Nanobody design against a putative pterin-4-alpha-carbinolamine dehydratase

A glutamate projects from an acidic helix at the heart of this site, which continues through a proline-containing loop to a beta strand. The target is a putative pterin-4-alpha-carbinolamine dehydratase from Spirochaetaceae, and the binder is a nanobody of 121 residues. All structures and binding effects described here are computed, and none has been checked by experiment.

Target sequence: MDKLHMQQCKPCRGDEPALTQDEIELFLEQVPAWKLYQAQEGPRITRGFSFDDFSQALSFTDRVGQLAEQQGHHPRITTEWGKVEVSWWTHKISGLHTNDFIMASRTDKLYDEFSGAAS

Starting nanobody: QVQLQESGGGLEQPGGSLRLSCATSGVILSNATVGWYRQAPGKQRELVATFRRGRGTNYADFVEGRFTISRDNAKNTVYLQMNGLRPEDTAVYYCHALVLESSELLYDHYWGQGTQVTVSS

Structure prediction before any mutation:
């Protein structure tokens, strides 16, 4: 399987099945900083990211927003002093799609480049 | 609650071997996905090997047949046999469990504190 962060999101058609439990577990192996929880509208995956101040947190928020626009798939982002929380899910199926895990992996990569850890 | 404790790390020569152990509690190993990740300084934590819930084992490509994961369900212990060690295997190795809290419909990752493996160049 190609690394998730290298994949592109594809439009989710209304007839696509939700991911199975086995598929979710396999994807979660690839994004080990993300947890799955049940929200009111269905399952979501979420991760918190740490920063030194609000300015850095806001800058990261903007970078995640730009990524979302590029890929045509959009998250919930909550920004606080020194912390950003990002959640992915697919409204059309009220649940999780491969795109959500692709975006989680891309968000992780973005954080590494933002913090310099990838170098 | 789920608790994981690694042991067995240390310093080794290239080509050498180490056996890592992970004592677990608060998880039923036969019903969980358990495994090993590693993190070198300045790098992301990455999968090494896993026992998938209801399935067999999986290894990262870089393992190249050198490592073997095993578990003893009666002793609640997961092992990683590491052979043919290379300097690039130098990292902190973390025991991992992915647990489904079925009553809460929640998946979460649990981690040990890590054990250092150092392979001299």
């Amino acid at each position: 399987m190609d690394k998730l962060h290298m994949q592109q999101c594809k439009p989710c058609r209304g007839d696509e099945p939700a991911l199975t439990q086995d598929e979710i577990e396999l994807f979660l192996e690839q994004v080990p900083a993300w947890k799955l929880y049940q929200a009111q509208e269905g399952p979501r995956i979420t991760r918190g990211f740490s920063f030194d101040d609000f300015s850095q947190a806001l800058s990261f928020t903007d970078r995640v927003g730009q990524l979302a626009e590029q890929q045509g798939h959009h998250p919930r982002i909550t920004t606080e002093w020194g912390k950003v929380e990002v959640s992915w899910w697919t409204h059309k199926i009220s649940g999780l799609h491969t795109n959500d895990f692709i975006m989680a992996s891309r968000t992780d990569k973005l954080y590494d480049e933002f913090s310099g850890a990838a170098s | 609650q789920v608790q994981l404790q690694e042991s067995g790390g240390g310093l080794e020569q290239p080509g050498g071997s180490l056996r890592l152990s992970c004592a677990t509690s608060g998880v039923i190993l036969s019903n969980a996905t358990v495994g090993w990740y590693r993190q070198a300084p300045g790098k992301q934590r990455e999968l090494v090997a896993t026992f998938r819930r209801g399935r067999g084992t999986n290894y990262a490509d870089f393992v190249e047949g050198r490592f073997t994961i095993s578990r003893d369900n009666a002793k609640n212990t997961v092992y990683l046999q590491m052979n043919g060690l290379r300097p690039e295997d130098t990292a902190v190795y973390y025991c991992h469990a992915l647990v489904l809290e079925s009553s809460e419909l929640l998946y979460d990752h649990y981690w040990g504190q890590g054990t250092q493996v150092t392979v001299s160049s």

Numbering runs sequentially along each chain and follows no antibody scheme. The glutamate is the target's Glu25, flanked on its helix by Gln21, Asp22, Leu26, Leu28 and Glu29. The target's loop includes Pro32 and Trp34, and its strand runs from Lys35 to Gln38. The nanobody faces the helix with CDR2 arginines and lays CDR3 along the strand. Every replacement is made in the nanobody, and each trial is compared with the current lead, initially the starting design.

Trial 1. The replacements are arginine 53 to leucine in CDR2 and tyrosine 107 to asparagine in CDR3. Arg53 forms salt bridges with target Asp22 and Glu25. Tyr107 hydrogen-bonds to target Gln21 and Glu25, lies against Ile24, Glu25, Leu28 and Leu36, and pairs backbones with Leu36. The variant is predicted to bind far worse. No reliable complex emerges, plausibly because a complementary charge and a large nonpolar surface disappear together.

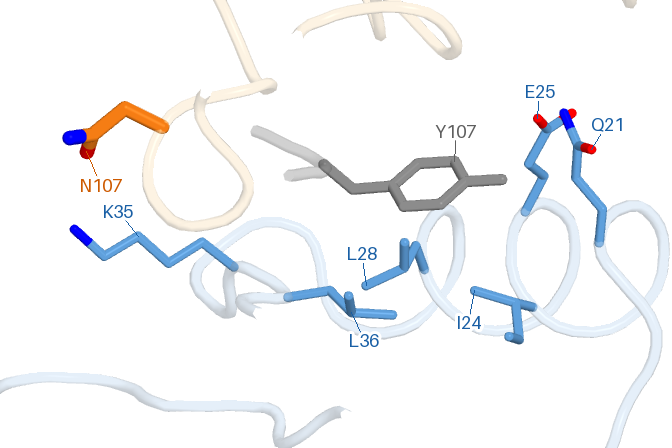
Tyrosine 107 to asparagine, overlaid on the earlier pose near target Glu25, Leu28 and Leu36, with the old side chain gray, the new one orange and target residues blue. The close-ups each come from a single predicted structure, whose polar contacts are dashed; the text follows the consensus of the predictions, so the two can differ.

Trial 2. Asparagine 58 to serine in CDR2 accompanies leucine 106 to isoleucine and aspartate 108 to lysine in CDR3. The old residues respectively graze target Glu29, rest on target Tyr37 and lie against target Lys35. The combination ranks far worse, and its placement is uncertain. Repulsion between the new lysine and target Lys35 is one possible cause.

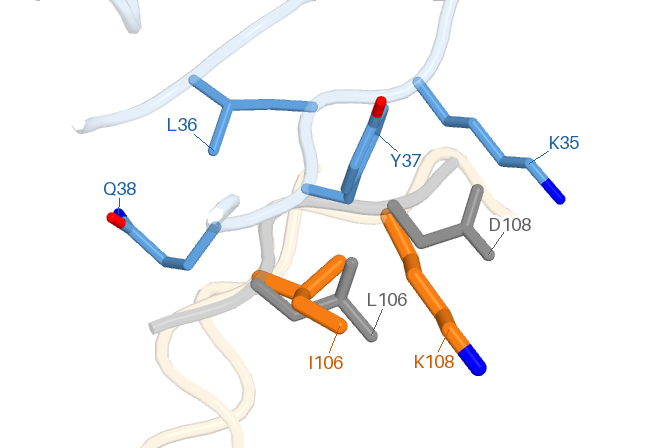
Leucine 106 to isoleucine and aspartate 108 to lysine, beside target Lys35 to Gln38.

Trial 3. This trial combines glycine 54 to arginine, glutamate 104 to aspartate and tyrosine 107 to isoleucine. Gly54 in CDR2 and Glu104 in CDR3 have no lasting target contact, while Tyr107 bridges helix and strand. The set is predicted to be beneficial and becomes the current lead. Arg54 forms a salt bridge with target Asp22, and Asp104 brushes Gln38. Ile107 gives up the tyrosine's side-chain hydrogen bonds but keeps the packing on target Leu28 and Leu36 and the backbone pairing. Added positive charge beside an acidic helix may help, though no replacement is isolated.

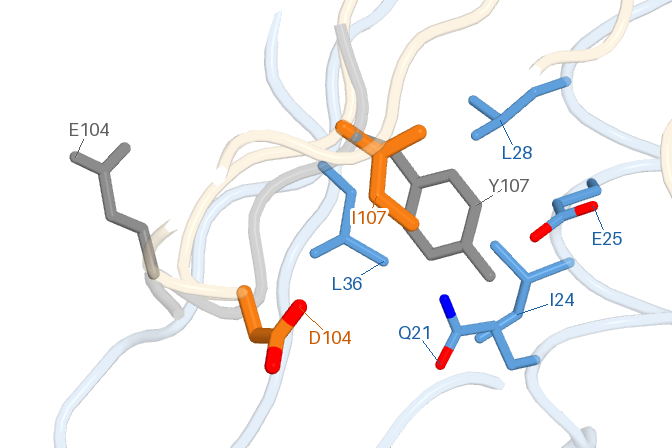
Tyrosine 107 to isoleucine and glutamate 104 to aspartate, with target Gln21, Glu25, Leu28 and Leu36.

Trial 4. Three CDR3 replacements come together: leucine 98 to phenylalanine, leucine 106 to isoleucine and aspartate 108 to threonine. Leu98 sits against target Glu25 and Leu28, and the other two against Lys35. The design scores far below the current lead and has no dependable pose. The ring may crowd the helix, and threonine removes a charge suited to the target lysine.

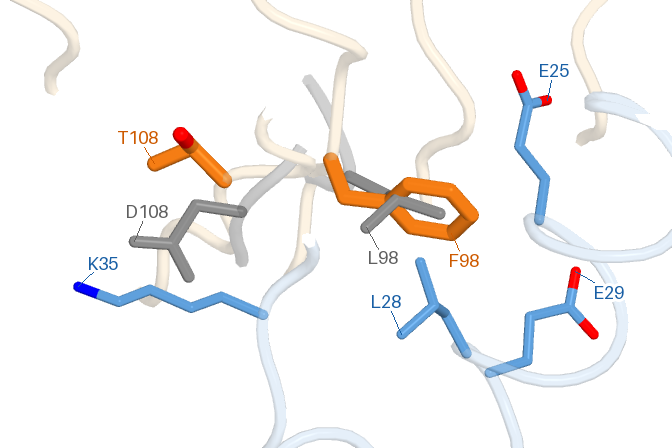
Leucine 98 to phenylalanine and aspartate 108 to threonine, overlaid on the earlier pose with target Glu25, Leu28, Glu29 and Lys35.

Trial 5. Arginine 55 to tyrosine alters a CDR2 residue resting on target Leu26, and aspartate 108 to proline alters the neighbor of target Lys35. The pair is predicted to be strongly deleterious. The model cannot settle on a complex. Both charges are lost, and proline might also distort the backbone next to the strand pairing.

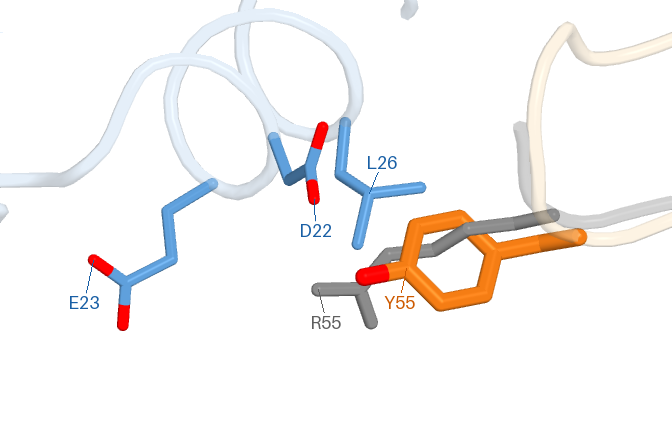
Arginine 55 to tyrosine, near target Asp22, Glu23 and Leu26.

Trial 6. Threonine 33 to asparagine in CDR1 joins leucine 106 to isoleucine and isoleucine 107 to tyrosine. Thr33 only skims target Glu25 and Glu29, Leu106 contacts Lys35, and Ile107 covers Leu28 and Leu36. The set is predicted to be neutral, so the current lead stays. Asn33 and Tyr107 both hydrogen-bond to target Glu25, while Ile106 makes only glancing contact with the strand. Gains and losses may cancel.

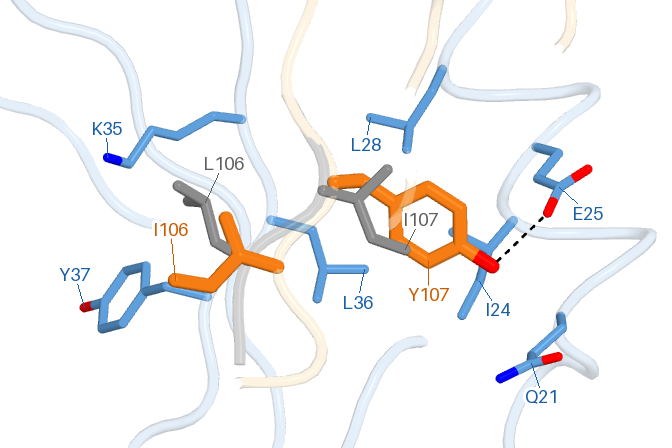
Isoleucine 107 to tyrosine and leucine 106 to isoleucine, with target Glu25, Leu28, Leu36 and Tyr37.

Trial 7. Threonine 33 to asparagine returns, now with leucine 100 to valine in CDR3. Thr33 lies at the edge of target Glu25 and Glu29, and Leu100 at the edge of Gln21 and Glu25. This design is predicted to bind more tightly, and both replacements are carried forward. Asn33 again hydrogen-bonds to target Glu25, while Val100 remains peripheral. An amide donating to the carboxylate is the more visible explanation, but the smaller valine may contribute.

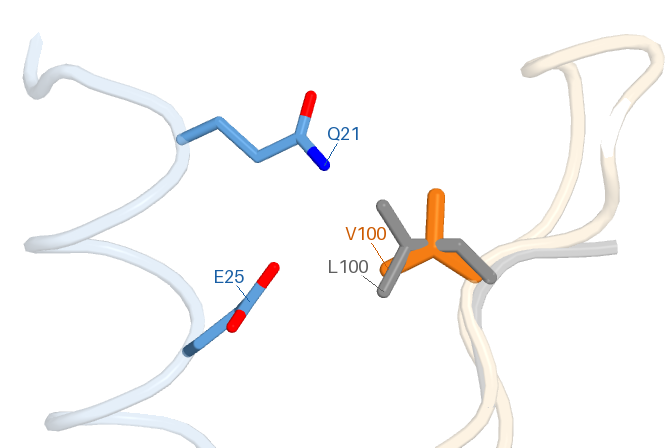
Leucine 100 to valine, beside target Gln21 and Glu25.

Trial 8. Leucine 98 to isoleucine is paired with aspartate 104 to leucine. Leu98 contacts target Glu25 and Leu28, and Asp104 just reaches Gln38. The variant ranks far worse. Ile98 keeps target Leu28 but trades Glu25 for Glu29, and Leu104 finds no stable partner. Branching nearer the backbone may fit the helix poorly, and a nonpolar residue left exposed at 104 could add to the cost.

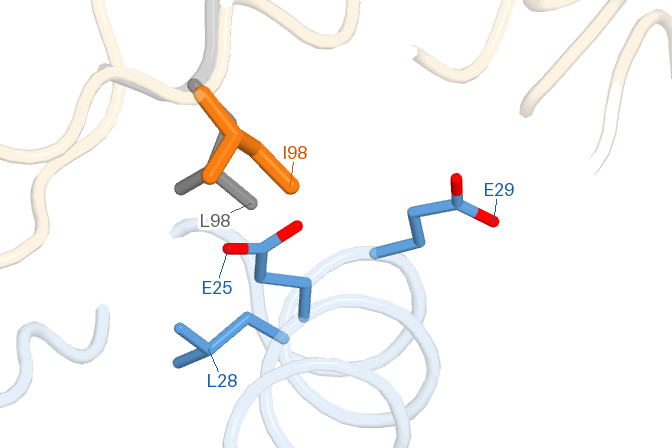
Leucine 98 to isoleucine, against target Glu25, Leu28 and Glu29.

Trial 9. The replacements are valine 100 to tryptophan, leucine 106 to isoleucine and isoleucine 107 to tyrosine. Val100 grazes target Gln21 and Glu25, Leu106 grazes Lys35 and Leu36, and Ile107 rests on Leu28 and Leu36. The result scores below the current lead. Tyr107 spreads over the helix and hydrogen-bonds to target Glu25, Ile106 meets Tyr37, and Trp100 hardly reaches Gln21. These contacts do not explain the decline.

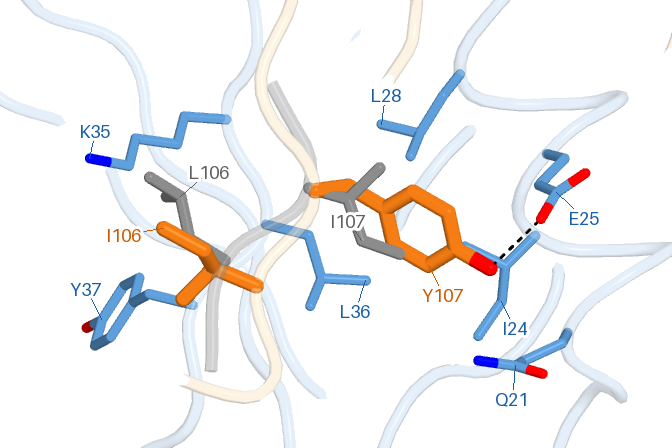
Isoleucine 107 to tyrosine and leucine 106 to isoleucine, with target Gln21, Glu25, Leu28, Leu36 and Tyr37.

Trial 10. Asparagine 33 to histidine and arginine 53 to phenylalanine change two partners of target Glu25, one hydrogen-bonded and one salt-bridged. The design is predicted to bind more weakly. His33 preserves the hydrogen bond, but Phe53 loses steady contact, and binder Arg54 and Arg55 stop packing against target Asp22. As in trial 1, a nonpolar residue at 53 probably serves this acidic surface poorly.

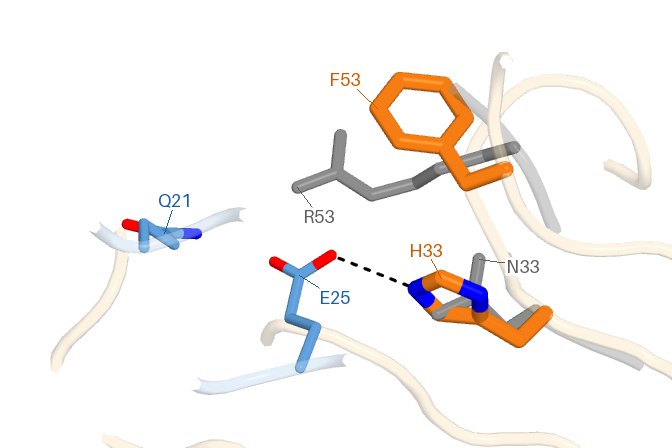
Asparagine 33 to histidine and arginine 53 to phenylalanine, near target Gln21 and Glu25.

Trial 11. Isoleucine 107 to tyrosine comes with aspartate 108 to glutamate and histidine 109 to glutamine. Ile107 contacts target Leu28 and Leu36, and Asp108 contacts Lys35. His109 lies on target Leu28 and Pro32 and hydrogen-bonds to the backbones of Leu28 and Trp34. The trio is predicted to bind far worse. Tyr107 retains the strand pairing, but Glu108 scarcely reaches target Lys35. Gln109 adds a hydrogen bond to the backbone of target Val31 while losing the packing on Leu28. Close fit here may matter more than extra hydrogen bonds.

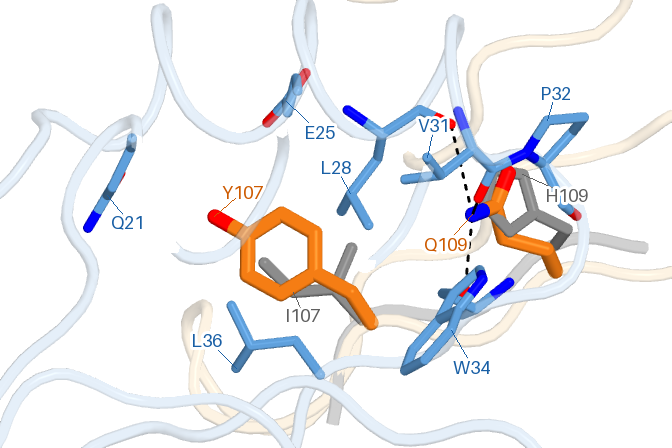
Isoleucine 107 to tyrosine and histidine 109 to glutamine, with target Leu28, Val31, Pro32, Trp34 and Leu36.

Trial 12. Leucine 106 to isoleucine and aspartate 108 to threonine are tried as a pair. Leu106 lightly touches target Lys35 and Leu36, and Asp108 lies against Lys35. The design scores far below the current lead. Ile106 only brushes target Leu36, and Thr108 has no steady partner. Since Ile106 appears in the neutral trial 6, suspicion falls on losing the aspartate, although the backgrounds differ.

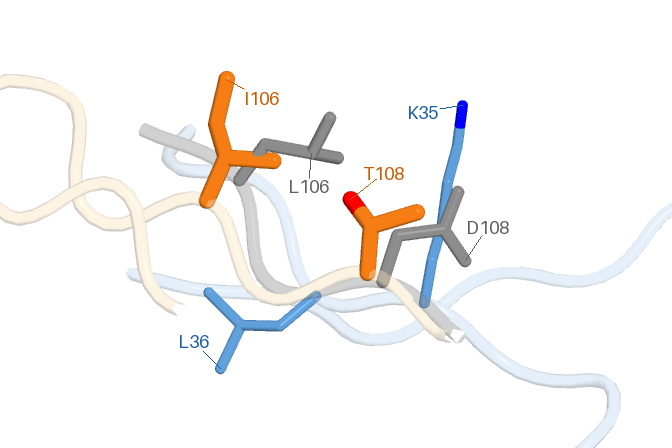
Leucine 106 to isoleucine and aspartate 108 to threonine, beside target Lys35 and Leu36.

Trial 13. This trial makes arginine 54 to tyrosine, leucine 105 to lysine and isoleucine 107 to serine. Arg54 rests on target Asp22, Leu105 contacts Gln38 and pairs with its backbone, and Ile107 covers Leu28 and Leu36. The combination is predicted to be strongly deleterious. Tyr54 lies along the helix, Lys105 meets target Tyr37, and both backbone pairings survive, but Ser107 no longer reaches Leu28. Lost nonpolar cover and the missing charge at 54 may outweigh a new salt bridge between binder Asp108 and target Lys35.

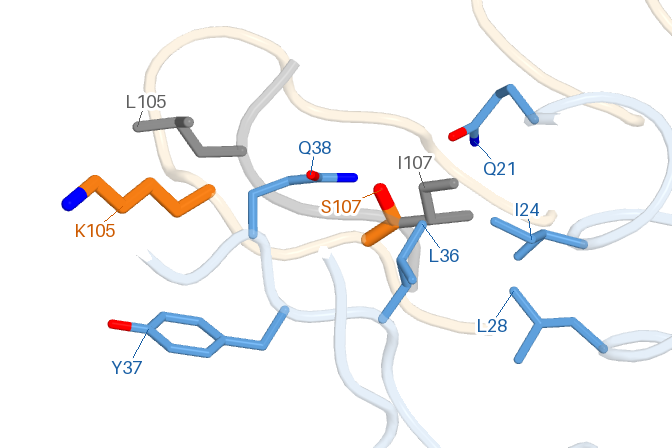
Isoleucine 107 to serine and leucine 105 to lysine, with target Leu28, Leu36, Tyr37 and Gln38.

Trial 14. Leucine 98 to tyrosine and leucine 106 to phenylalanine introduce aromatic rings. Leu98 sits on target Glu25 and Leu28, while Leu106 skims Lys35 and Leu36. The variant ranks far worse. As with phenylalanine at 98, no trustworthy pose results, which suggests limited room against the helix.

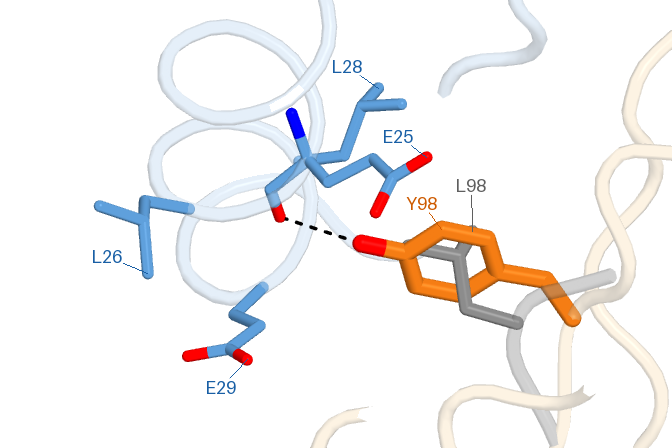
Leucine 98 to tyrosine, near target Glu25, Leu26, Leu28 and Glu29.

Trial 15. Aspartate 104 to threonine is combined with leucine 105 to glycine. Asp104 grazes target Gln38, and Leu105 lies against it and pairs with its backbone. The design is predicted to bind better and becomes the current lead. Both new residues touch the target only lightly, and that backbone pairing disappears, while binder Ile107 gains contact with target Gln21. The local contacts do not account for the gain, but glycine may let CDR3 settle into a less strained shape.

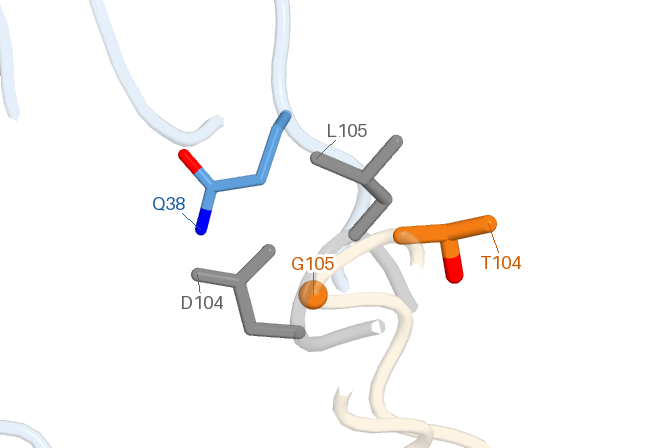
Leucine 105 to glycine and aspartate 104 to threonine, beside target Gln38.

Trial 16. The replacements are arginine 52 to glutamine and arginine 54 to serine, both in CDR2. Arg52 lies on target Leu26 and forms a salt bridge with Glu29, and Arg54 rests on Asp22. The pair is predicted to bind more weakly. Gln52 hydrogen-bonds to target Glu29 and Ser54 to Asp22, but the Leu26 contact at 52 is gone. Neutral donors seem to be incomplete substitutes for long, positive side chains.

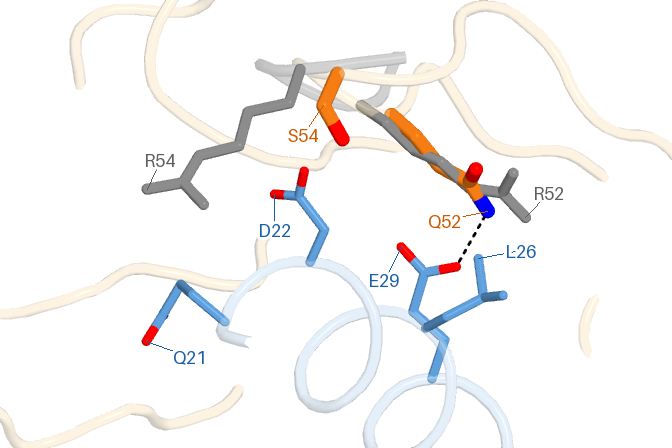
Arginine 52 to glutamine and arginine 54 to serine, with target Asp22, Leu26 and Glu29.

Trial 17. Arginine 52 to lysine accompanies leucine 106 to isoleucine. Arg52 engages target Leu26 and Glu29, and Leu106 now contacts Lys35 and Tyr37. The variant ranks worse. Lys52 keeps the salt bridge, but both it and binder Arg55 come off target Leu26, and Ile106 retains only Tyr37. Charge alone may be insufficient at 52, with arginine's broad, flat end also providing packing.

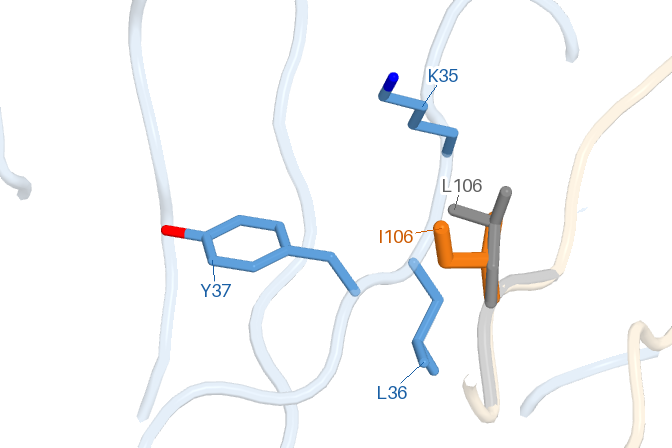
Leucine 106 to isoleucine, with target Lys35, Leu36 and Tyr37.

Trial 18. Glycine 105 to alanine is paired with histidine 109 to tyrosine. Gly105 brushes target Leu36 and Gln38, while His109 contacts Leu28 and Pro32 and bonds to the Leu28 and Trp34 backbones. The design scores far below the current lead. Ala105 stays peripheral. Tyr109 loses target Pro32 and both backbone partners, bonding to the backbone of Leu36 instead, and binder Ile107 comes off target Gln21 and Leu28. The larger ring probably displaces CDR3, though alanine could also restrict it.

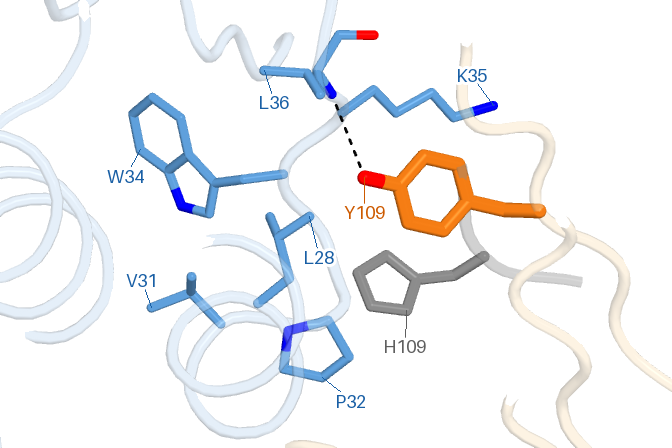
Histidine 109 to tyrosine, among target Leu28, Pro32, Trp34, Lys35 and Leu36.

Trial 19. Threonine 50 to isoleucine in CDR2 joins aspartate 108 to serine. Thr50 skims target Glu29, and Asp108 lies against Lys35. The pair is predicted to be deleterious. The nanobody adopts a different pose, with Ile50 grazing target Asp22 and Ser108 lacking a steady partner. Losing the aspartate may loosen the hold on the strand, but the shift obscures each replacement's role.

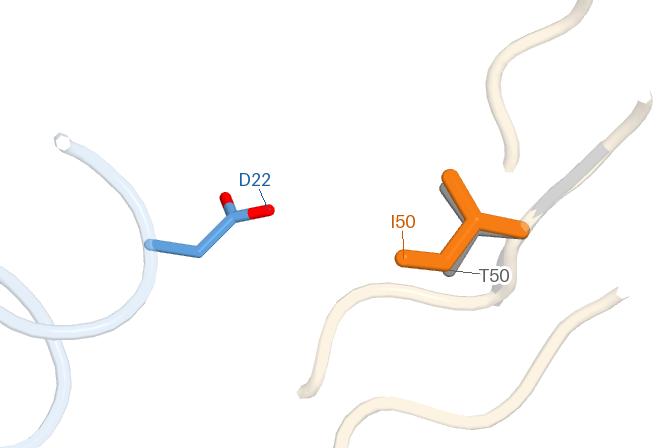
Threonine 50 to isoleucine near target Asp22, with the old binder overlaid on the new pose.

The best design overall comes from trial 15. It ranks far better than the start, and its interface is predicted with confidence. It carries threonine 33 to asparagine, glycine 54 to arginine, leucine 100 to valine, glutamate 104 to threonine, leucine 105 to glycine and tyrosine 107 to isoleucine.

Final nanobody: QVQLQESGGGLEQPGGSLRLSCATSGVILSNANVGWYRQAPGKQRELVATFRRRRGTNYADFVEGRFTISRDNAKNTVYLQMNGLRPEDTAVYYCHALVVESSTGLIDHYWGQGTQVTVSS

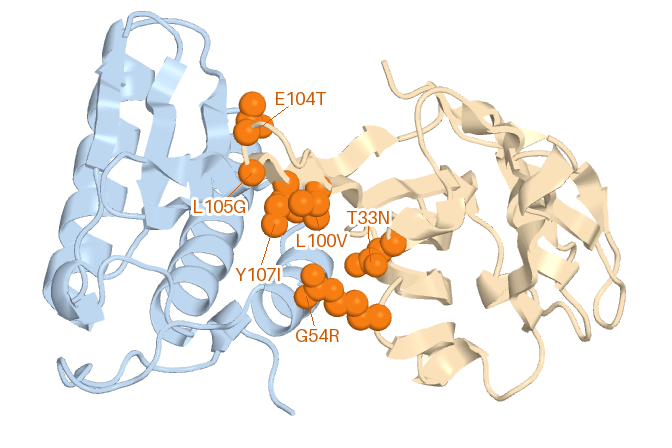
The final complex, with the target pale blue, the binder pale orange and the side chains that differ from the start as orange spheres.

What this target wants must be inferred from grouped replacements. On its acidic helix, the predictions favor arginines at binder positions 52 to 55, facing target Asp22, Glu25 and Glu29 and covering Leu26, with Asn33 donating a hydrogen bond to Glu25. Around target Leu28, they favor leucine at binder 98 and a sizable nonpolar residue at 107 that also pairs backbones with target Leu36. Isoleucine serves there, and restoring tyrosine never yields a better-ranked design.

Along the target's loop and strand, the predictions favor binder His109 against target Pro32 and the neighboring backbone, Asp108 beside target Lys35, and Leu106 on target Lys35 and Tyr37. Small residues suit the peripheral binder positions 100, 104 and 105. The untested framework residues Tyr37 and Trp111 also rest on target Pro32, and binder Gln44 hydrogen-bonds to target Asp112. The predictions argue against removing CDR2 arginines, placing rings or isoleucine at 98, using small polar residues at 107, or replacing Asp108 or His109, even with chemically similar side chains.